# Nanobody variants against a GIY-YIG domain-containing protein

The target is a GIY-YIG domain-containing protein from Eubacteriales.

Target sequence: MDRARKKELLQQFKEMKPEMGVYMFKSINTNTVYLGCDKNIKATINGDRFKLNSKNHRCKKLQKDWNENKEENFEIKMVEVLPYDKDESKVDYSEDLKILLEICKDRFIEENVEEI

Starting nanobody, numbered sequentially along the chain: EVQLVESGGGLVQPGGSLRLSCAASGFTGPGSSLIHWVRRAPGKGEELVARIFRGSGNTYYADSVKGRFTISADISKNTAYLQMNSLRVEDTAVYYCARHSLGSSFIYPGGLLLHWGQGTLVTVSS

Predicted structure:
């Protein structure tokens, strides 16, 4: 792959901005929610599904519920999407994501849903 | 159109008390659960005074105010409070409340925005 083509492909990937923000796995049977944040929510959700199906997820409470009640018991979605800044030089959203995650956790507490 | 309105500031003697209020309107989404009080004293930068997560009730206080100030929130009135007791001359500042909202990718700046009110002046003078 020549230098010009490699640069073009890298620019195309840079311009493809995955949705970032807070996602959830919310259990209907136990009224609990597992929350996370990431710069690529869809990929992270898919990765968590693979880990849960392989009995290798780091959250033991989530893994137990998944094994016993299966995926149908869960609402899996984006909770909040953090929009990218119009200033494309801003590339580090890690603090924004941490704050948004804590806000989302607190919102579920207000709704009487237990966070795991 | 988010709006934060601080009130309750004034002139008070050292050792006195004041109660600040922050009325909020127009906030949709996640920003209503985390509330800050920040102050700006003459010739100094901004200092986080207190913070509360409204759902859990988790709080933070700056060391300079710990034991003297209490943050609280009334969910039904969408209002936050800062009770300030045992006031000192060094507490003299403009006090602001602050809350977050999501930005916008097509009209406004993106990311997580922090909104401030106009501030309320607290003057502690003997």
């Amino acid at each position: 792959m020549d230098r010009a083509r490699k640069k073009e492909l890298l620019q195309q990937f840079k311009e493809m901005k995955p949705e970032m923000g807070v996602y959830m796995f919310k259990s209907i049977n136990t009224n609990t929610v597992y929350l996370g944040c990431d710069k690529n929510i869809k990929a992270t959700i898919n990765g968590d599904r693979f880990k849960l199906n392989s009995k290798n997820h780091r959250c033991k409470k989530l893994q137990k519920d998944w094994n016993e009640n299966k995926e149908e018991n869960f609402e899996i979605k984006m909770v909040e999407v953090l929009p990218y800044d119009k200033d494309e030089s801003k590339v580090d959203y890690s603090e924004d994501l941490k704050i948004l995650l804590e806000i989302c956790k607190d919102r579920f507490i207000e709704e009487n849903v237990e966070e795991i | 159109e988010v709006q934060l309105v601080e009130s309750g500031g004034g002139l008070v003697q050292p050792g006195g008390s004041l109660r600040l209020s922050c009325a909020a309107s127009g906030f949709t989404g996640p920003g209503s659960s985390l509330i800050h009080w920040v102050r700006r004293a003459p010739g100094k930068g901004e200092e986080l005074v207190a913070r509360i997560f409204r759902g859990s009730g988790n709080t933070y206080y700056a060391d300079s105010v710990k034991g003297r100030f209490t943050i609280s929130a009334d969910i039904s009135k969408n209002t936050a409070y800062l009770q300030m007791n045992s006031l000192r001359v060094e507490d003299t500042a403009v006090y602001y409340c602050a809350r977050h909202s999501l930005g916008s990718s097509f009209i406004y700046p993106g990311g997580l925005l922090l909104h401030w009110g106009q501030g309320t002046l607290v003057t502690v003078s003997s």

All structures and binding outcomes described here are computational predictions, not measurements.

## Step 1: G55R

Binder G55, in CDR2, makes backbone hydrogen bonds to target D106 and E110. With arginine here, predicted affinity decreases sharply, and the starting sequence remains the working design. The variant cannot be placed reliably on the target. A long side chain probably crowds the close approach of CDR2 to the target helix.

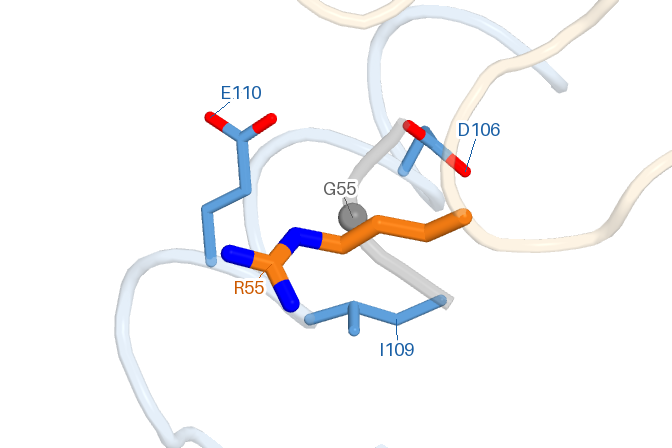
G55R beside target D106, I109 and E110, with the old side chain gray, the new one orange and target residues blue. Only one of the repeated predictions is pictured each time, with dashes for its possible hydrogen bonds; the discussion ignores those that don't recur across predictions.

## Step 2: S104Y

In CDR3, binder S104 only grazes target P83. The tyrosine variant ranks far below the working design and is dropped. No dependable complex is predicted, so the cause is uncertain, though the ring may be too bulky for this part of the loop.

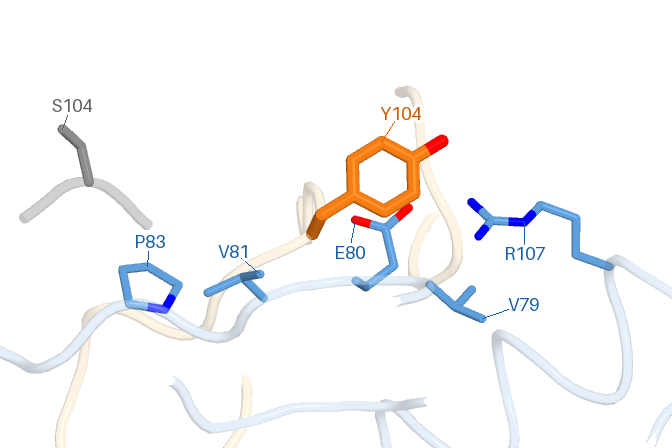
S104Y laid onto the earlier design's pose, with target E80, V81, P83 and R107.

## Step 3: G110H

Binder G110, also in CDR3, lies lightly against target P83, Y84 and D85. Histidine is expected to hurt badly, and glycine stays. The variant has no convincing binding geometry, perhaps because the two loops pass too closely to admit a ring.

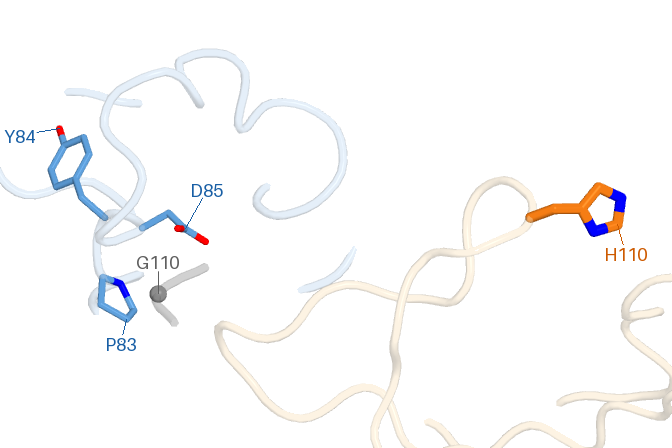
G110H superimposed on the earlier design's pose, with target P83, Y84 and D85.

## Step 4: G103P

G103 of the binder's CDR3 has marginal contact with target P83. Proline is far inferior by the score and is not kept. Its position on the target is unresolved, but proline restricts backbone angles and may exclude a shape that glycine allows.

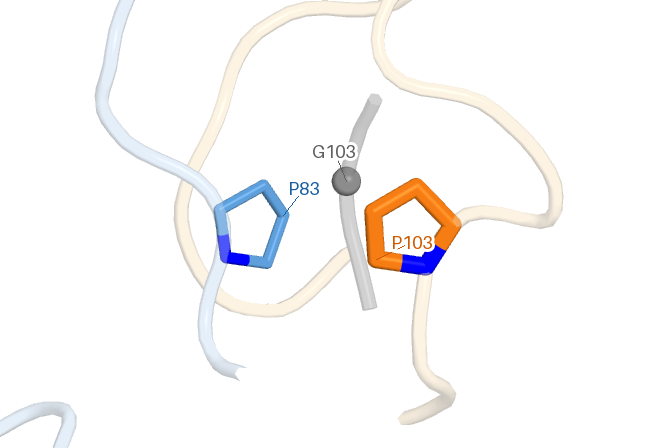
G103P next to target P83.

## Step 5: F53E

The ring of binder F53, in CDR2, rests against target E102, I103 and D106. Changing it to glutamate greatly decreases predicted affinity, so phenylalanine is retained. No trustworthy arrangement emerges. The change plausibly both removes hydrophobic cover from I103 and puts a negative charge between two acidic target residues.

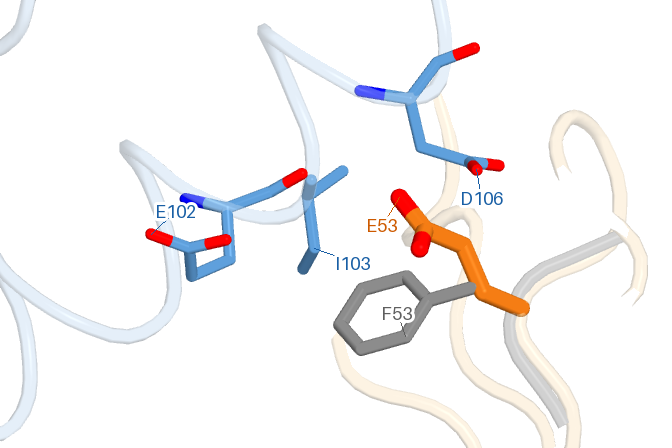
F53E laid onto the earlier design's pose, with target E102, I103 and D106.

## Step 6: R54H

Binder R54, in CDR2, forms a backbone hydrogen bond to target D106 and a salt bridge with target E110. Histidine ranks about level with the working design, which keeps arginine. H54 replaces those contacts with a hydrogen bond to E110, while binder H100 loses its packing against target I103. The salt bridge appears dispensable here.

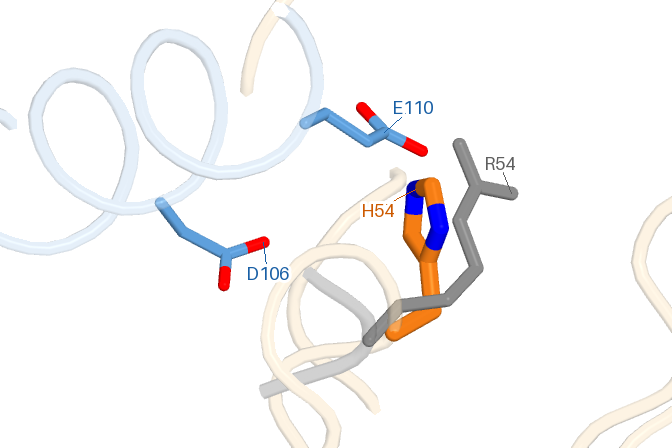
R54H with target D106 and E110.

## Step 7: G111F

Binder G111, in CDR3, shares a backbone-to-backbone hydrogen bond with target P83. Phenylalanine ranks much lower and is set aside. The prediction settles on no reliable complex, possibly because the ring keeps the two backbones from meeting.

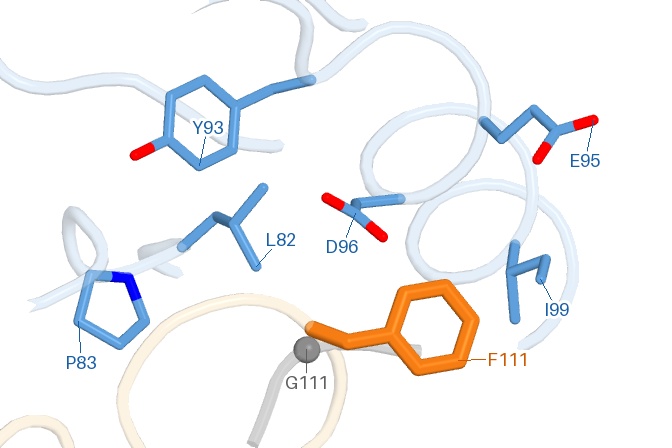
G111F among target L82, P83, Y93, D96 and I99.

## Step 8: G29S

In CDR1, binder G29 scarcely reaches target R107. Predicted affinity increases with serine, and G29S enters the working design. S29 hydrogen-bonds to target E80 and R107. Its small hydroxyl group can both donate and accept hydrogen bonds, which likely suits a site flanked by opposite charges.

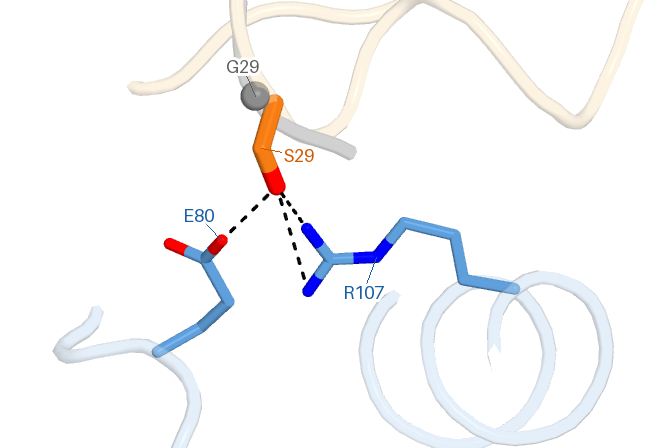
G29S with target E80 and R107.

## Step 9: I107G

Binder I107, in CDR3, has no consistent contact with the target. Glycine is superior by the score and is carried forward alongside S29. Backbone-to-backbone hydrogen bonds now join binder G107 to target K86 and binder F106 to target Y84, and binder H100 gains packing against target I99. Glycine's flexibility probably lets CDR3 settle along the target loop.

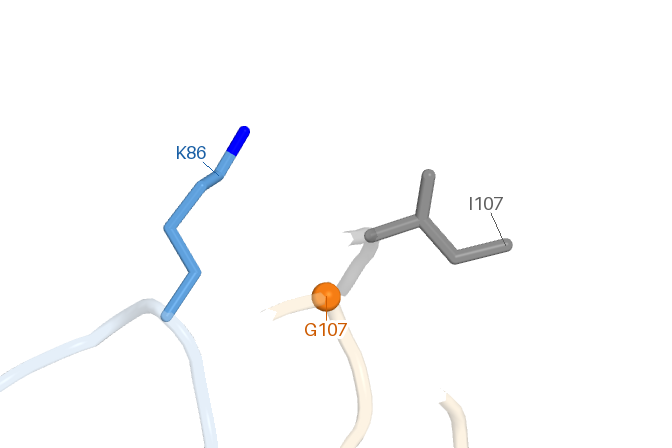
I107G beside target K86.

## Step 10: G111A

This change adds just a methyl group to binder G111, whose backbone bonds to that of target P83. Predicted affinity decreases steeply, and the working design stands. A111 packs against target L82 and Y93, and binder P30 against target E80, but the P83 bond is gone. Binder S29 also loses its bond to target R107, and binder F106 its K17 packing and Y84 bond on the target. Even a methyl seems to displace the loop.

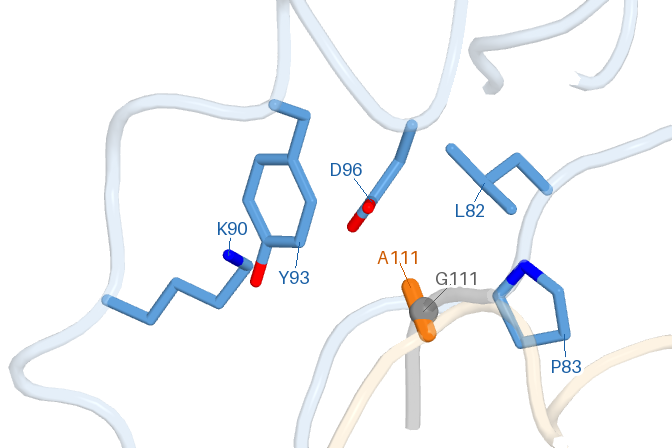
G111A among target L82, P83, K90, Y93 and D96.

## Step 11: G111K

Lysine next replaces binder G111, the backbone partner of target P83. The variant is far inferior by the score and is discarded. It yields no credible bound structure. Since aromatic, small and charged side chains all fare poorly, the likely requirement is to have no side chain at all.

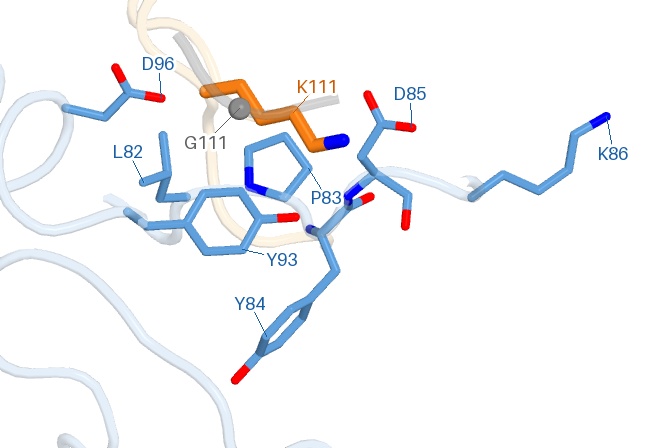
G111K superimposed on the earlier design's pose, with target L82 through K86, Y93 and D96.

## Step 12: G103P

Binder G103, which brushes target P83, is changed to proline with S29 and G107 now present. The variant ranks far lower, so glycine remains. P103 packs against target P83 and L100, but binder L102 loses its packing with P83, binder P30 its packing with L100, and binder S29 its bond to target R107. The rigid ring apparently makes its contacts at the expense of others.

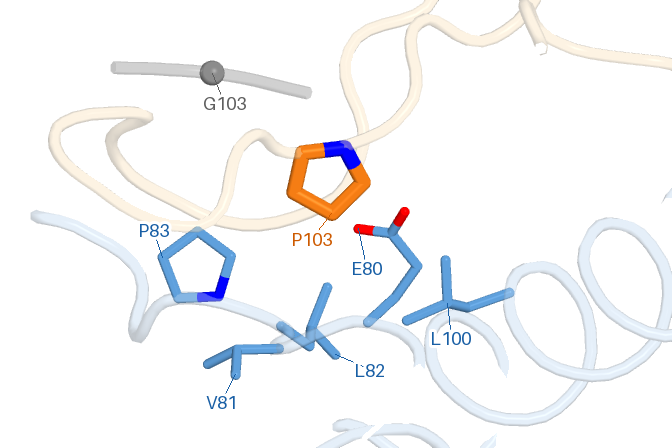
G103P with the old binder laid onto the new pose, showing target E80 through P83 and L100.

## Step 13: R54K

Lysine replaces binder R54, which has a backbone bond to target D106 and a salt bridge to target E110. The change is expected to hurt and is not adopted. K54 only skims both residues. Binder F106 loses its contacts with target K17 and Y84, though binder L102 gains packing with target L82. Given that histidine is tolerated, a well-placed polar contact to E110 may matter more than positive charge.

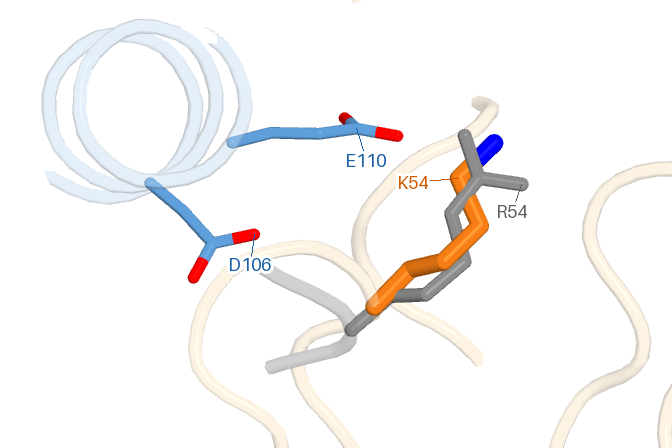
R54K with target D106 and E110.

## Step 14: F106E

Binder F106, in CDR3, packs against target K17 and Y84 and bonds to Y84 backbone to backbone. Glutamate ranks higher and joins the working design. E106 gives up those contacts and only grazes target K86, while binder L102 and L112 both gain packing against target L82. Removing the ring may let these leucines seat more closely.

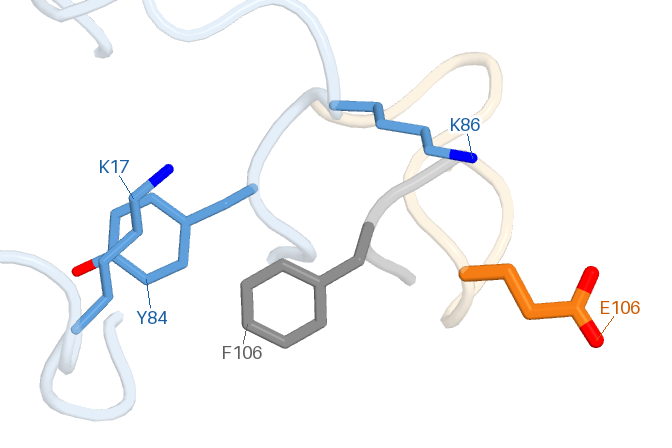
F106E with target K17, Y84 and K86.

## Step 15: G55K

In the working design, binder G55 makes a backbone hydrogen bond to target D106. Lysine decreases predicted affinity and is left out. K55 keeps that bond, packs against target D106 and E110, and forms a salt bridge with E110. However, binder R54 loses its bonds to both residues, and binder S29 its bond to target R107. As suspected for arginine, a long side chain here seems to disturb how CDR2 sits.

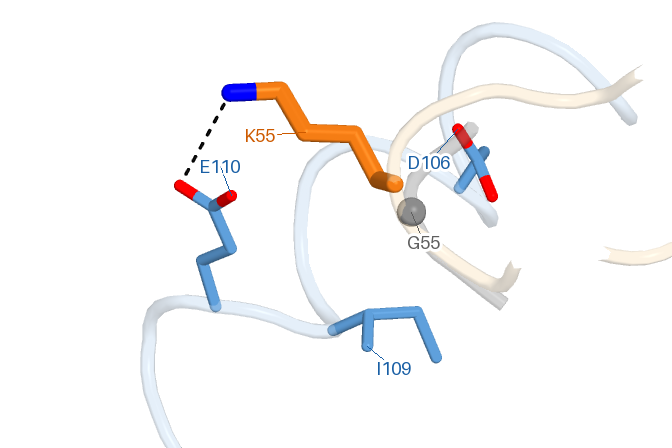
G55K beside target D106, I109 and E110.

## Step 16: S104L

Binder S104, in glancing contact with target P83, becomes leucine. The result is inferior by the score, and serine stays. L104 touches P83 just as faintly, so the contacts do not explain the difference. Together with tyrosine, it suggests a preference for a small or strongly polar residue.

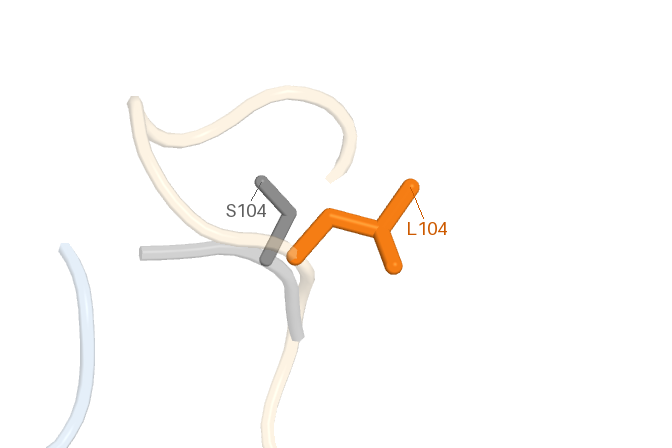
S104L, with no target residue close enough to be drawn.

## Step 17: E106Q

Glutamine removes the charge from binder E106, which lightly touches target K86. Predicted affinity is essentially unchanged, and the working design keeps glutamate. Q106 makes the same slight contact. The benefit of F106E therefore probably comes from exchanging the ring for a flexible polar side chain, with little owed to charge.

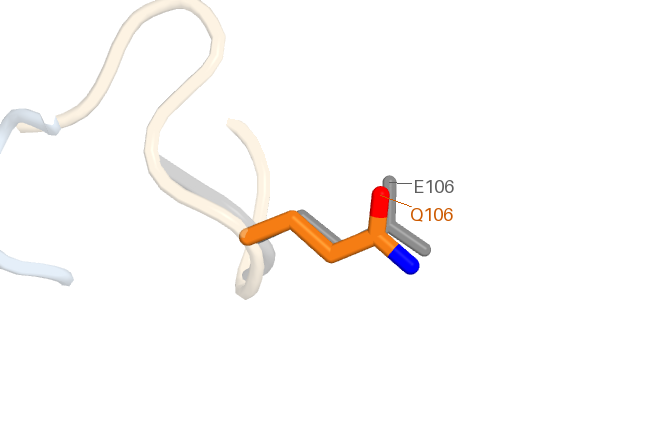
E106Q, with no target residue near enough to be shown.

## G29S/I107G/F106E and what the target favors

The best design overall carries G29S/I107G/F106E. It ranks far above the start, and its interface is predicted with confidence.

Final sequence: EVQLVESGGGLVQPGGSLRLSCAASGFTSPGSSLIHWVRRAPGKGEELVARIFRGSGNTYYADSVKGRFTISADISKNTAYLQMNSLRVEDTAVYYCARHSLGSSEGYPGGLLLHWGQGTLVTVSS

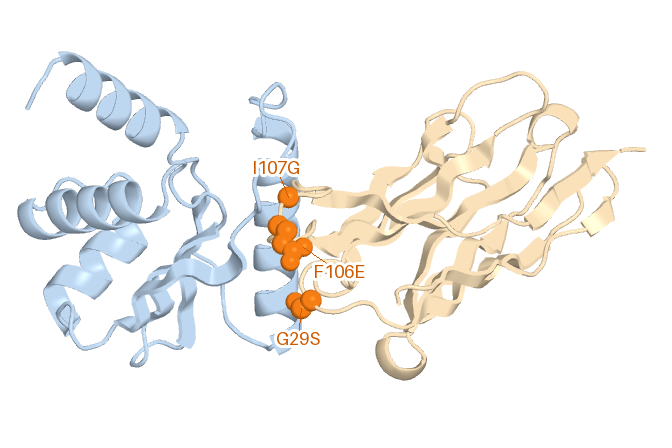
The whole final complex, with the target pale blue, the binder pale orange and the side chains that differ from the start as orange spheres.

On the target's helical surface, the predictions favor hydrophobic packing bordered by polar contacts. Binder P30, L34, F53 and H100 cover target I103, while binder L102 and L112 link target L82 to L100 and I99, respectively. Of these binder positions only 53 is varied, and it strongly prefers the aromatic ring to an acid. At the border, the predictions favor serine at binder position 29 for target R107, backbone bonds from binder positions 54 to 56 to target D106, and arginine or histidine at binder position 54 for target E110.

Along the target loop from P83 to K86, the favored contacts are largely backbone hydrogen bonds, involving binder G107, G110 and G111. Glycine is preferred to every alternative tried at these positions and at binder positions 55 and 103. Binder position 104 does best with serine, and 106 with glutamate or glutamine.

The changes expected to hurt are added side chains at these glycines, larger hydrophobic residues at binder position 104, lysine at 54 and an acid at 53. Extra contacts at a changed residue are a poor guide to predicted affinity when established contacts are lost elsewhere.